# A minibinder for a DNA-binding helix-turn-helix protein from Mitsuokella sp. oral taxon 131

Target sequence: MGATEKIAAFVDGLPKDCIEVRTEEQIRFHLPRKSYPCPHCGSTHTIVNSYGAVKMYGLNSSVEYIYRRRRMLCQDCKRTFSEDAPFLPMWQRTPLNRLRQVRARANFSQEDVMRAIGVSKFFYTQFEAIKDPVIPTLPVAIKIANFLHTTVEDIWGDMEGGG

Starting binder sequence: SRELKRRLREIMGNPGYSDEEEFQEQARVVRPVGLSEGEMRAILREVMSDFVVVTPRLFNLFFRIFMRAYN

The predicted pose of the binder on its target:
């Protein structure tokens, strides 16, 4: 399931009163209200100070998702904090391949790989793009995998995220 | 032309070229003479396919870069 499908499924599961705007171009939503203990002092005496706007886009959709993230104020220590949103990393940073992870674990820079296989930085940075990565040819993919001491399948074998 | 393809492969394979402006500057040095737009498209597609799976979006980006550099 790709990032776009995960966003849509999550929003479809929200109570209707959490949907602020729904049009052909935009869906704006907030999370159901819950208790927000202050991470600084532990107080449960917290109130909503403001709402932010976290914009998310689907690769296959023109619909813009806007998450209205609460900024909380602790009434005891007077500090602010953002409501917990564990789904955000899943939506914004789900890589479509493992190239960056495998390279980093092997302790090589992007430049190390680019020089070893003979590609421009312009192409290489797009191989590691989180959104809509460019796919190398099989010969180039084999060179990358060999240099990183792994397989093409280890890097590109799990491209379920929409690639 | 064979020389144009060779020069484009050198540009596309050079780790030092990181953005559109650097590609345009190098493309200006390799200005073709007497090629039609169709011939330029065929050459660009052929050279790009040595490196990447060519999509319409990526091809149009590179074609725009090179056409700006040449005219």
């Amino acid at each position: 399931m790709g990032a776009t499908e995960k966003i849509a499924a999550f929003v479809d599961g929200l109570p209707k009163d959490c949907i602020e705007v729904r049009t052909e171009e935009q869906i704006r939503f907030h999370l159901p209200r819950k208790s927000y203990p202050c991470p600084h002092c532990g107080s449960t005496h917290t109130i909503v100070n403001s709402y932010g706007a976290v914009k998310m886009y689907g690769l296959n959709s023109s619909v813009e998702y806007i998450y209205r993230r609460r900024r909380m104020l602790c009434q005891d220590c007077k500090r602010t904090f953002s409501e917990d949103a564990p789904f955000l990393p899943m939506w914004q940073r789900t890589p479509l391949n493992r190239l960056r992870q495998v390279r980093a674990r092997a302790n090589f820079s992007q430049e190390d790989v680019m020089r070893a296989i003979g590609v421009s930085k312009f192409f290489y940075t797009q191989f590691e793009a989180i959104k809509d990565p460019v796919i190398p040819t099989l010969p180039v993919a084999i060179k990358i995998a060999n240099f990183l001491h792994t397989t093409v399948e280890d890097i590109w074998g799990d491209m379920e995220g929409g690639g | 032309s064979r020389e144009l393809k060779r020069r484009l492969r050198e540009i596309m394979g050079n780790p030092g070229y990181s953005d559109e402006e650097e590609f345009q500057e190098q493309a200006r040095v390799v200005r073709p003479v007497g090629l039609s737009e169709g011939e330029m498209r065929a050459i660009l597609r052929e050279v790009m396919s040595d490196f990447v799976v060519v999509t319409p979006r990526l091809f149009n980006l590179f074609f725009r870069i090179f056409m700006r550099a040449y005219n």

All structures and effects described here were computed by structure prediction, and none was measured.

## The binder loop between helices 3 and 4

Step 1 was p.Val52Pro, at a binder valine that rested against target Phe123, Phe127 and Val134. The variant was predicted to bind worse than the starting design. It could not be placed reliably on the target, perhaps because proline restricts the backbone and fits this hydrophobic patch poorly.

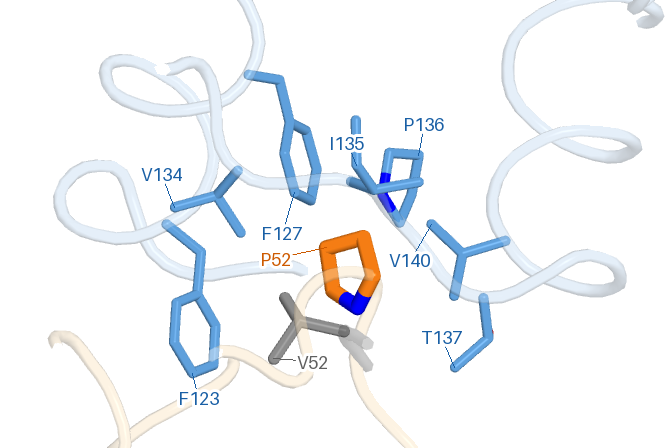
The p.Val52Pro variant overlaid on the earlier pose near target Phe123, Phe127 and Val134, with the old side chain gray, the new one orange and target residues blue. Only one of the repeated predictions is pictured each time, with dashes for its possible hydrogen bonds; the discussion ignores those that don't recur across predictions.

In step 2, p.Val53Glu replaced a valine that lay against target Ile135 and formed a backbone hydrogen bond with it. Computed binding went down, and the starting design stayed the incumbent. The binding mode became uncertain; a carboxylate is probably a poor partner for isoleucine.

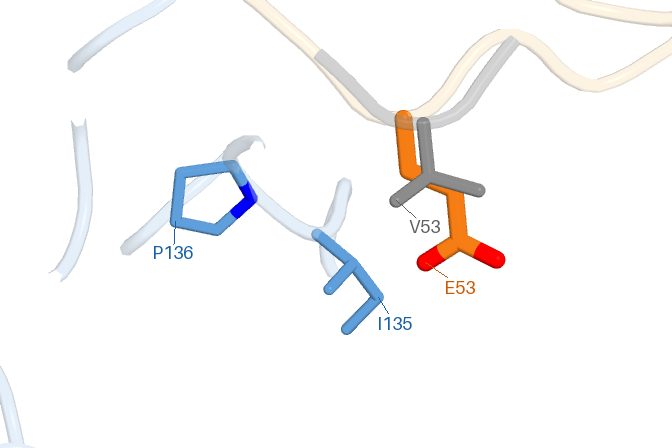
The p.Val53Glu variant overlaid on the earlier pose, with target Ile135 and Pro136.

## Binder helix 4 and the loop after helix 1

Step 3, p.Leu61Arg, changed a helix 4 leucine that contacted target Phe122. It came out ahead in the prediction and became the incumbent. Arginine kept that contact, although binder Arg57 lost its salt bridge to target Asp132. The contacts do not explain the gain, but arginine can lie along a ring while leaving its charged tip in water.

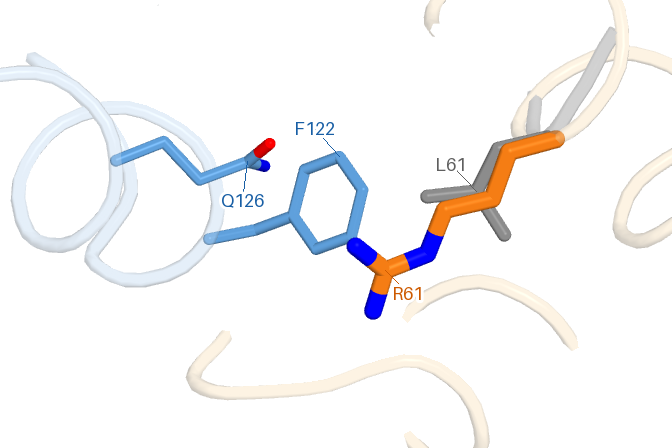
The p.Leu61Arg site with target Phe122 and Gln126, the old binder overlaid on the new pose.

Step 4 introduced p.Asn14Asp at a loop residue that only grazed target Val119, Ser120 and Lys121. The prediction was essentially unchanged, and the mutation was not kept. Aspartate was just as peripheral. Binder Arg57 regained its salt bridge and binder Arg61 hydrogen-bonded to target Gln126, with no net benefit.

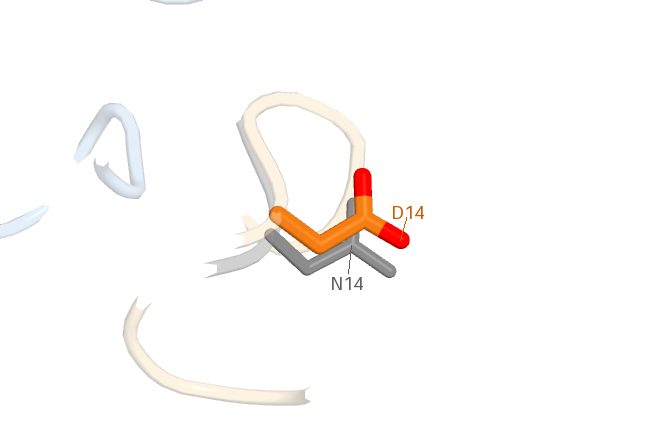
The p.Asn14Asp site, with no target residue close enough to draw.

In step 5, p.Phe62Gln removed a helix 4 ring that sat against target Phe122 and Phe123. The calculation favored it, and it joined the incumbent. Glutamine only brushed Phe122, so the contacts offer no clear reason for the improvement.

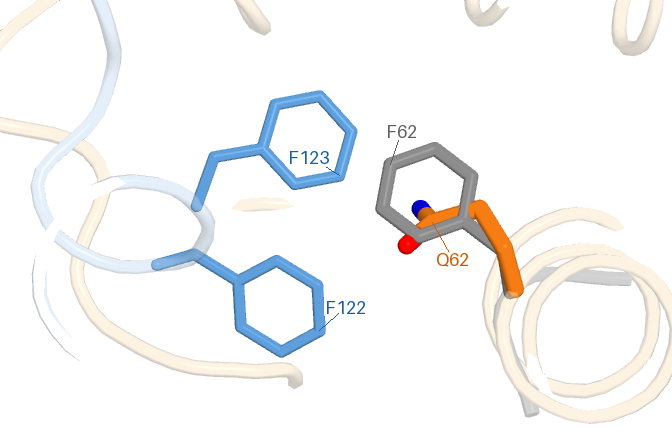
The p.Phe62Gln site with target Phe122 and Phe123.

Step 6 was p.Tyr17Arg. This loop tyrosine touched target Ser120 and Phe122, and its backbone hydrogen-bonded to the backbones of target Lys121 and Phe122. The mutation was expected to hurt and was dropped. Arginine lost those interactions and made only faint contact with Lys121, while binder Gln62 settled against Phe122. Repulsion from the lysine may have displaced the loop.

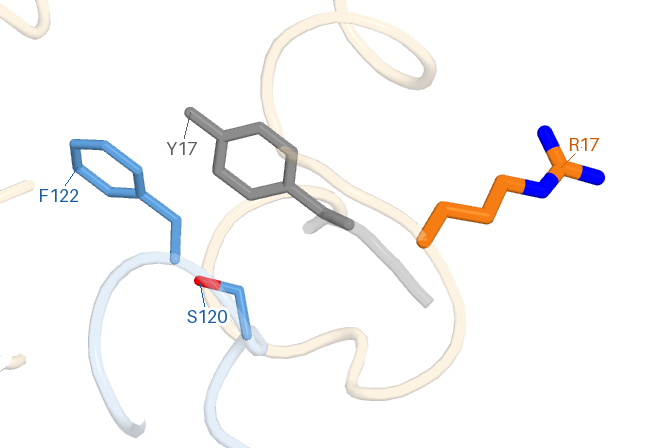
The p.Tyr17Arg site with target Ser120 and Phe122.

Step 7, p.Leu58Met, altered a helix 4 leucine lying against target Val134. It came out behind in the prediction, leaving the incumbent in place. Methionine reached target Phe123 as well as Val134, but its greater flexibility may have cost more than the added contact supplied.

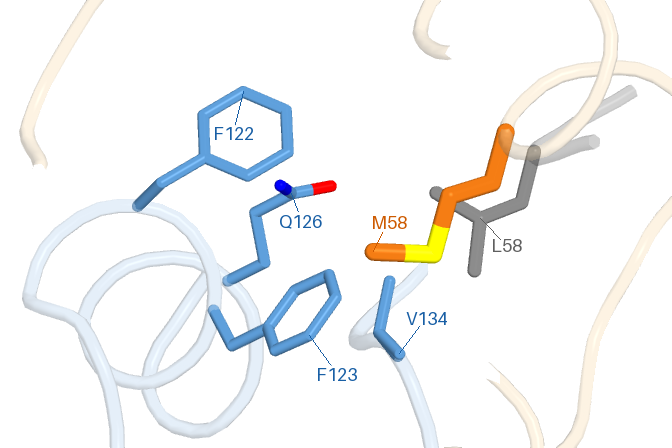
The p.Leu58Met site with target Phe122, Phe123, Gln126 and Val134.

In step 8, p.Pro15Val replaced the loop proline nestled against target Met114 and Arg115. Computed binding fell sharply, and the proline was retained. No dependable pose emerged. Valine is also nonpolar, so the likely loss was the proline ring's shape and its hold on the loop backbone.

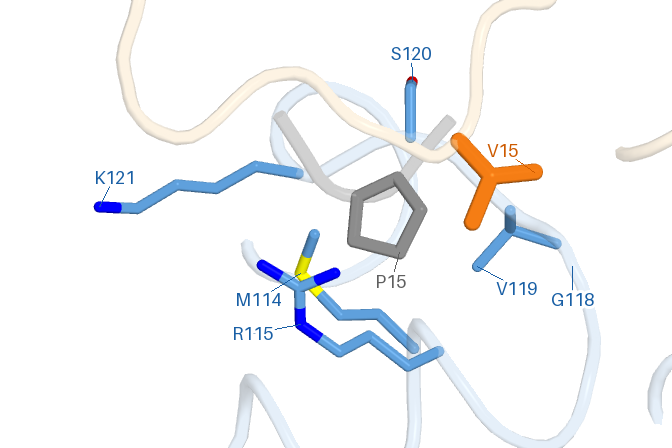
The p.Pro15Val site with target Met114, Arg115 and Gly118 through Lys121.

Step 9 applied p.Gln62Trp to the glutamine that skimmed target Phe122. The calculation disfavored it, so glutamine stayed. Tryptophan contacted target Phe122 and Phe123, and binder Phe51 reached target Val119, but binder Tyr17 lost its backbone hydrogen bond to Phe122. The bulky indole may have shifted the neighboring loop.

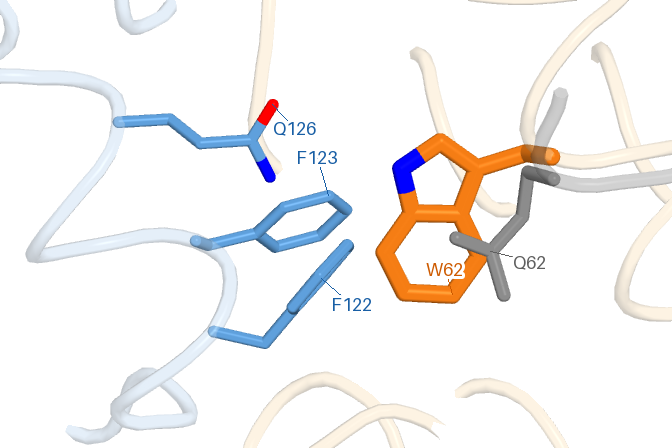
The p.Gln62Trp site with target Phe122, Phe123 and Gln126.

## Binder loop positions 52 and 17

Step 10, p.Val52Glu, returned to the valine facing target Phe123, Phe127 and Val134. The variant was predicted to bind far worse and was discarded. As with proline, its placement was unreliable. Burying a charge among these nonpolar residues would be costly, and both results suggest a site suited to valine's shape and chemistry.

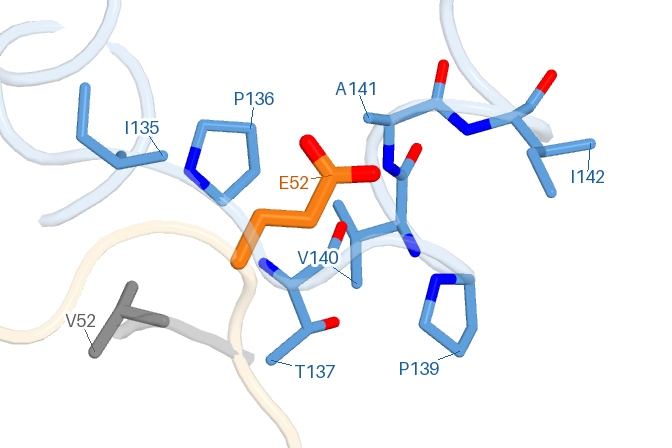
The p.Val52Glu variant overlaid on the earlier pose, with target Ile135 through Thr137 and Pro139 through Ile142.

Step 11 was p.Tyr17Thr, at the tyrosine that touched target Ser120 and Phe122 and paired with the backbone of Lys121 and Phe122. Computed binding went up, giving a new incumbent. Threonine kept the backbone bonds and the Ser120 contact, while its side chain left Phe122 and binder Ser18 left Lys121. A short, branched residue may support this backbone shape without needing a ring.

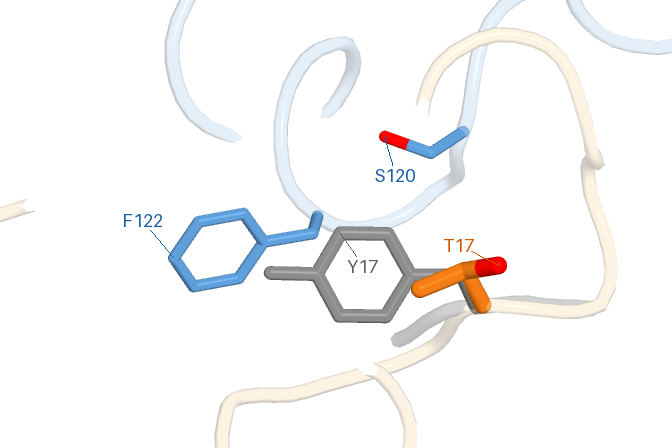
The p.Tyr17Thr site with target Ser120 and Phe122.

In step 12, p.Thr17Lys replaced that threonine, with its Ser120 contact and backbone bonds to the target. The variant came out far behind in the prediction, and threonine remained. Lysine held no lasting contact, and new packing of binder Leu58 and Arg61 against target Phe122 did not compensate. Together with the arginine result, this suggests that long, positive side chains are unwelcome near target Lys121.

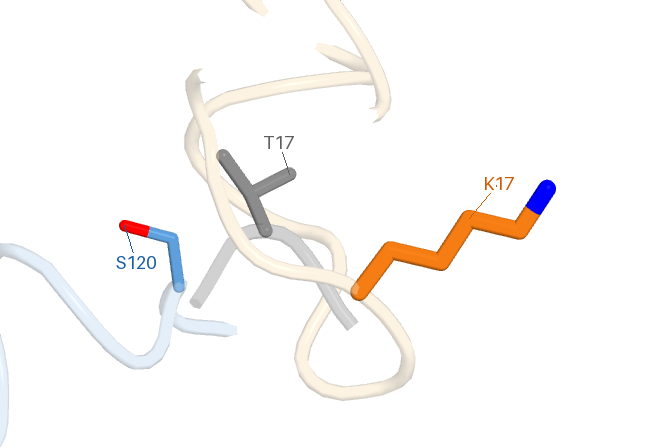
The p.Thr17Lys site with target Ser120.

## The binder helices

Step 13, p.Glu22Phe, changed a helix 2 glutamate that had no persistent contact with the target. It was expected to help and was carried forward. The ring lay against target Ser120, Phe122 and Phe123, and binder Asp19 and Phe23 also gained contact with Phe122. Binder Thr17 lost its backbone bonds to the target, so the added cover over the aromatic pair apparently outweighed them.

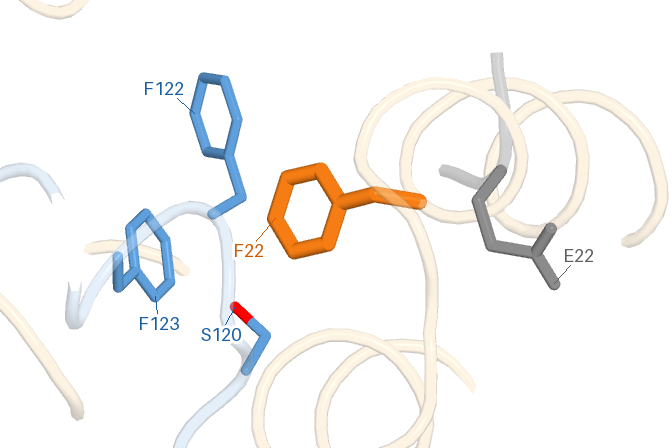
The p.Glu22Phe site with target Ser120, Phe122 and Phe123.

Step 14 was p.Gln62Phe, reverting a glutamine that by then rested against target Phe122. The variant was predicted to bind better and became the incumbent. Phenylalanine contacted both Phe122 and Phe123, and binder Met48 also reached Phe123. Since removing this ring had been favored in step 5, its value seems to depend on its surroundings, which now included binder Thr17 and Phe22.

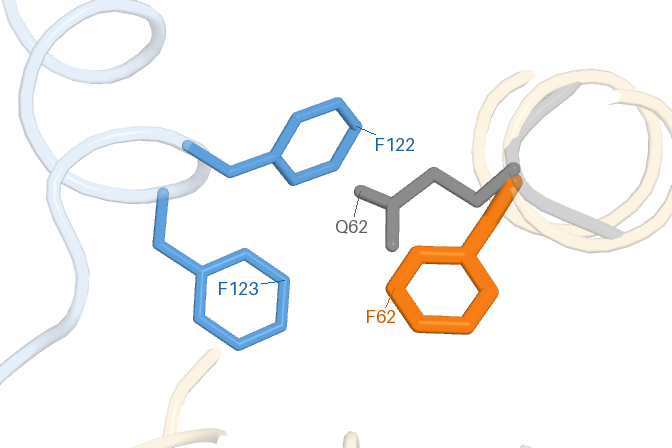
The p.Gln62Phe site with target Phe122 and Phe123, the old binder overlaid on the new pose.

In step 15, p.Asp50Gln replaced a helix 3 aspartate joined to target Thr137 by a hydrogen bond involving the backbone. Computed binding held roughly level, and the incumbent stood. Glutamine only grazed target Thr137 and Val140, suggesting that the bond contributed little.

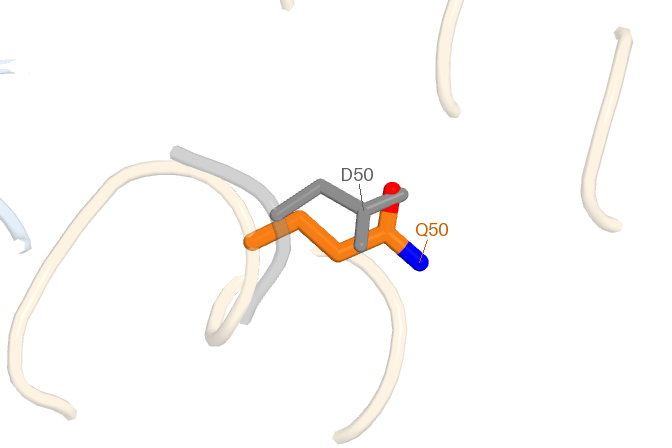
The p.Asp50Gln site, with no target residue near enough to show.

Step 16 introduced p.Gly13Ala at a helix 1 glycine whose backbone hydrogen-bonded to that of target Val119. The calculation showed no real preference, so glycine stayed. Alanine preserved the bond, although binder Met12 lost a hydrogen bond to target Ser120. There appears to be room for a methyl group but no advantage to one.

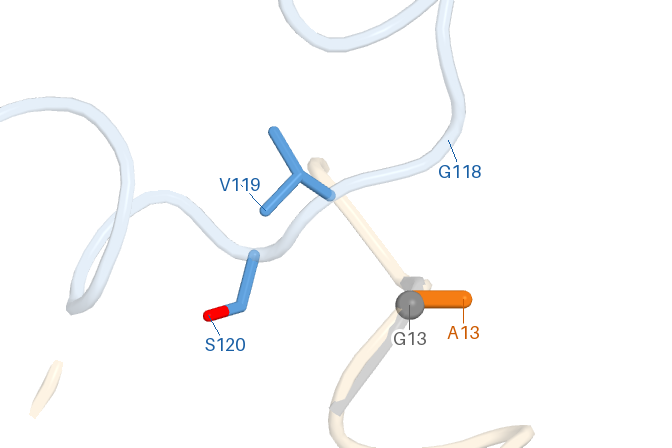
The p.Gly13Ala site with target Gly118, Val119 and Ser120.

## The overall interface

The best design was the incumbent from step 14, carrying p.Tyr17Thr, p.Glu22Phe and p.Leu61Arg, with Phe62 restored. It was predicted to bind far better than the starting design, and its interface was modelled with confidence.

Final binder sequence: SRELKRRLREIMGNPGTSDEEFFQEQARVVRPVGLSEGEMRAILREVMSDFVVVTPRLFNRFFRIFMRAYN

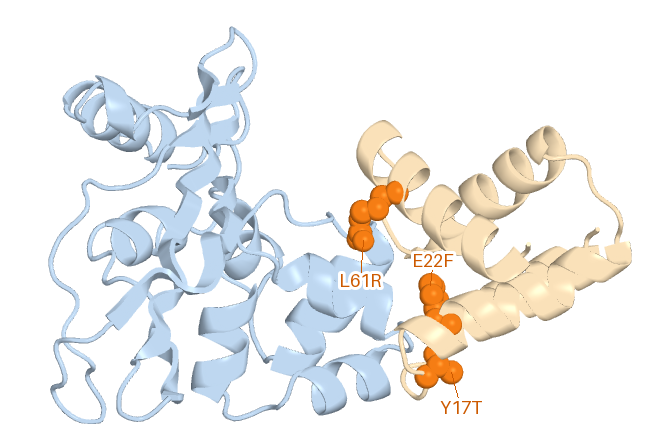
The whole final complex, with the target pale blue, the binder pale orange and side chains that differ from the start as orange spheres.

The predictions favored nonpolar cover for target Phe122 and Phe123, provided by binder Phe22 and Phe62 with Met12, Phe23, Met48 and Phe51 around them. Phenylalanine at binder position 62 was preferred only once Thr17 and Phe22 were present. Nearby, arginine was favored over leucine at position 61, where it ended up hydrogen-bonded to target Gln126.

On one flank, the calculation preferred branched hydrophobic binder residues: Val52 against target Phe123, Phe127 and Val134, Val53 against Ile135, and Leu58 against Val134. On the other, it preferred binder Pro15 against target Met114 and Arg115, and a small, uncharged threonine at position 17. Backbone hydrogen bonds linked binder residues 12, 13, 51 and 53 to target Ser120, Val119, Thr137 and Ile135, respectively.

The mutations tried at binder positions 13, 14 and 50 made little predicted difference. The predictions argued against glutamate at 52 or 53, proline at 52, valine at 15, arginine or lysine at 17, methionine at 58 and, in the background tested, tryptophan at 62.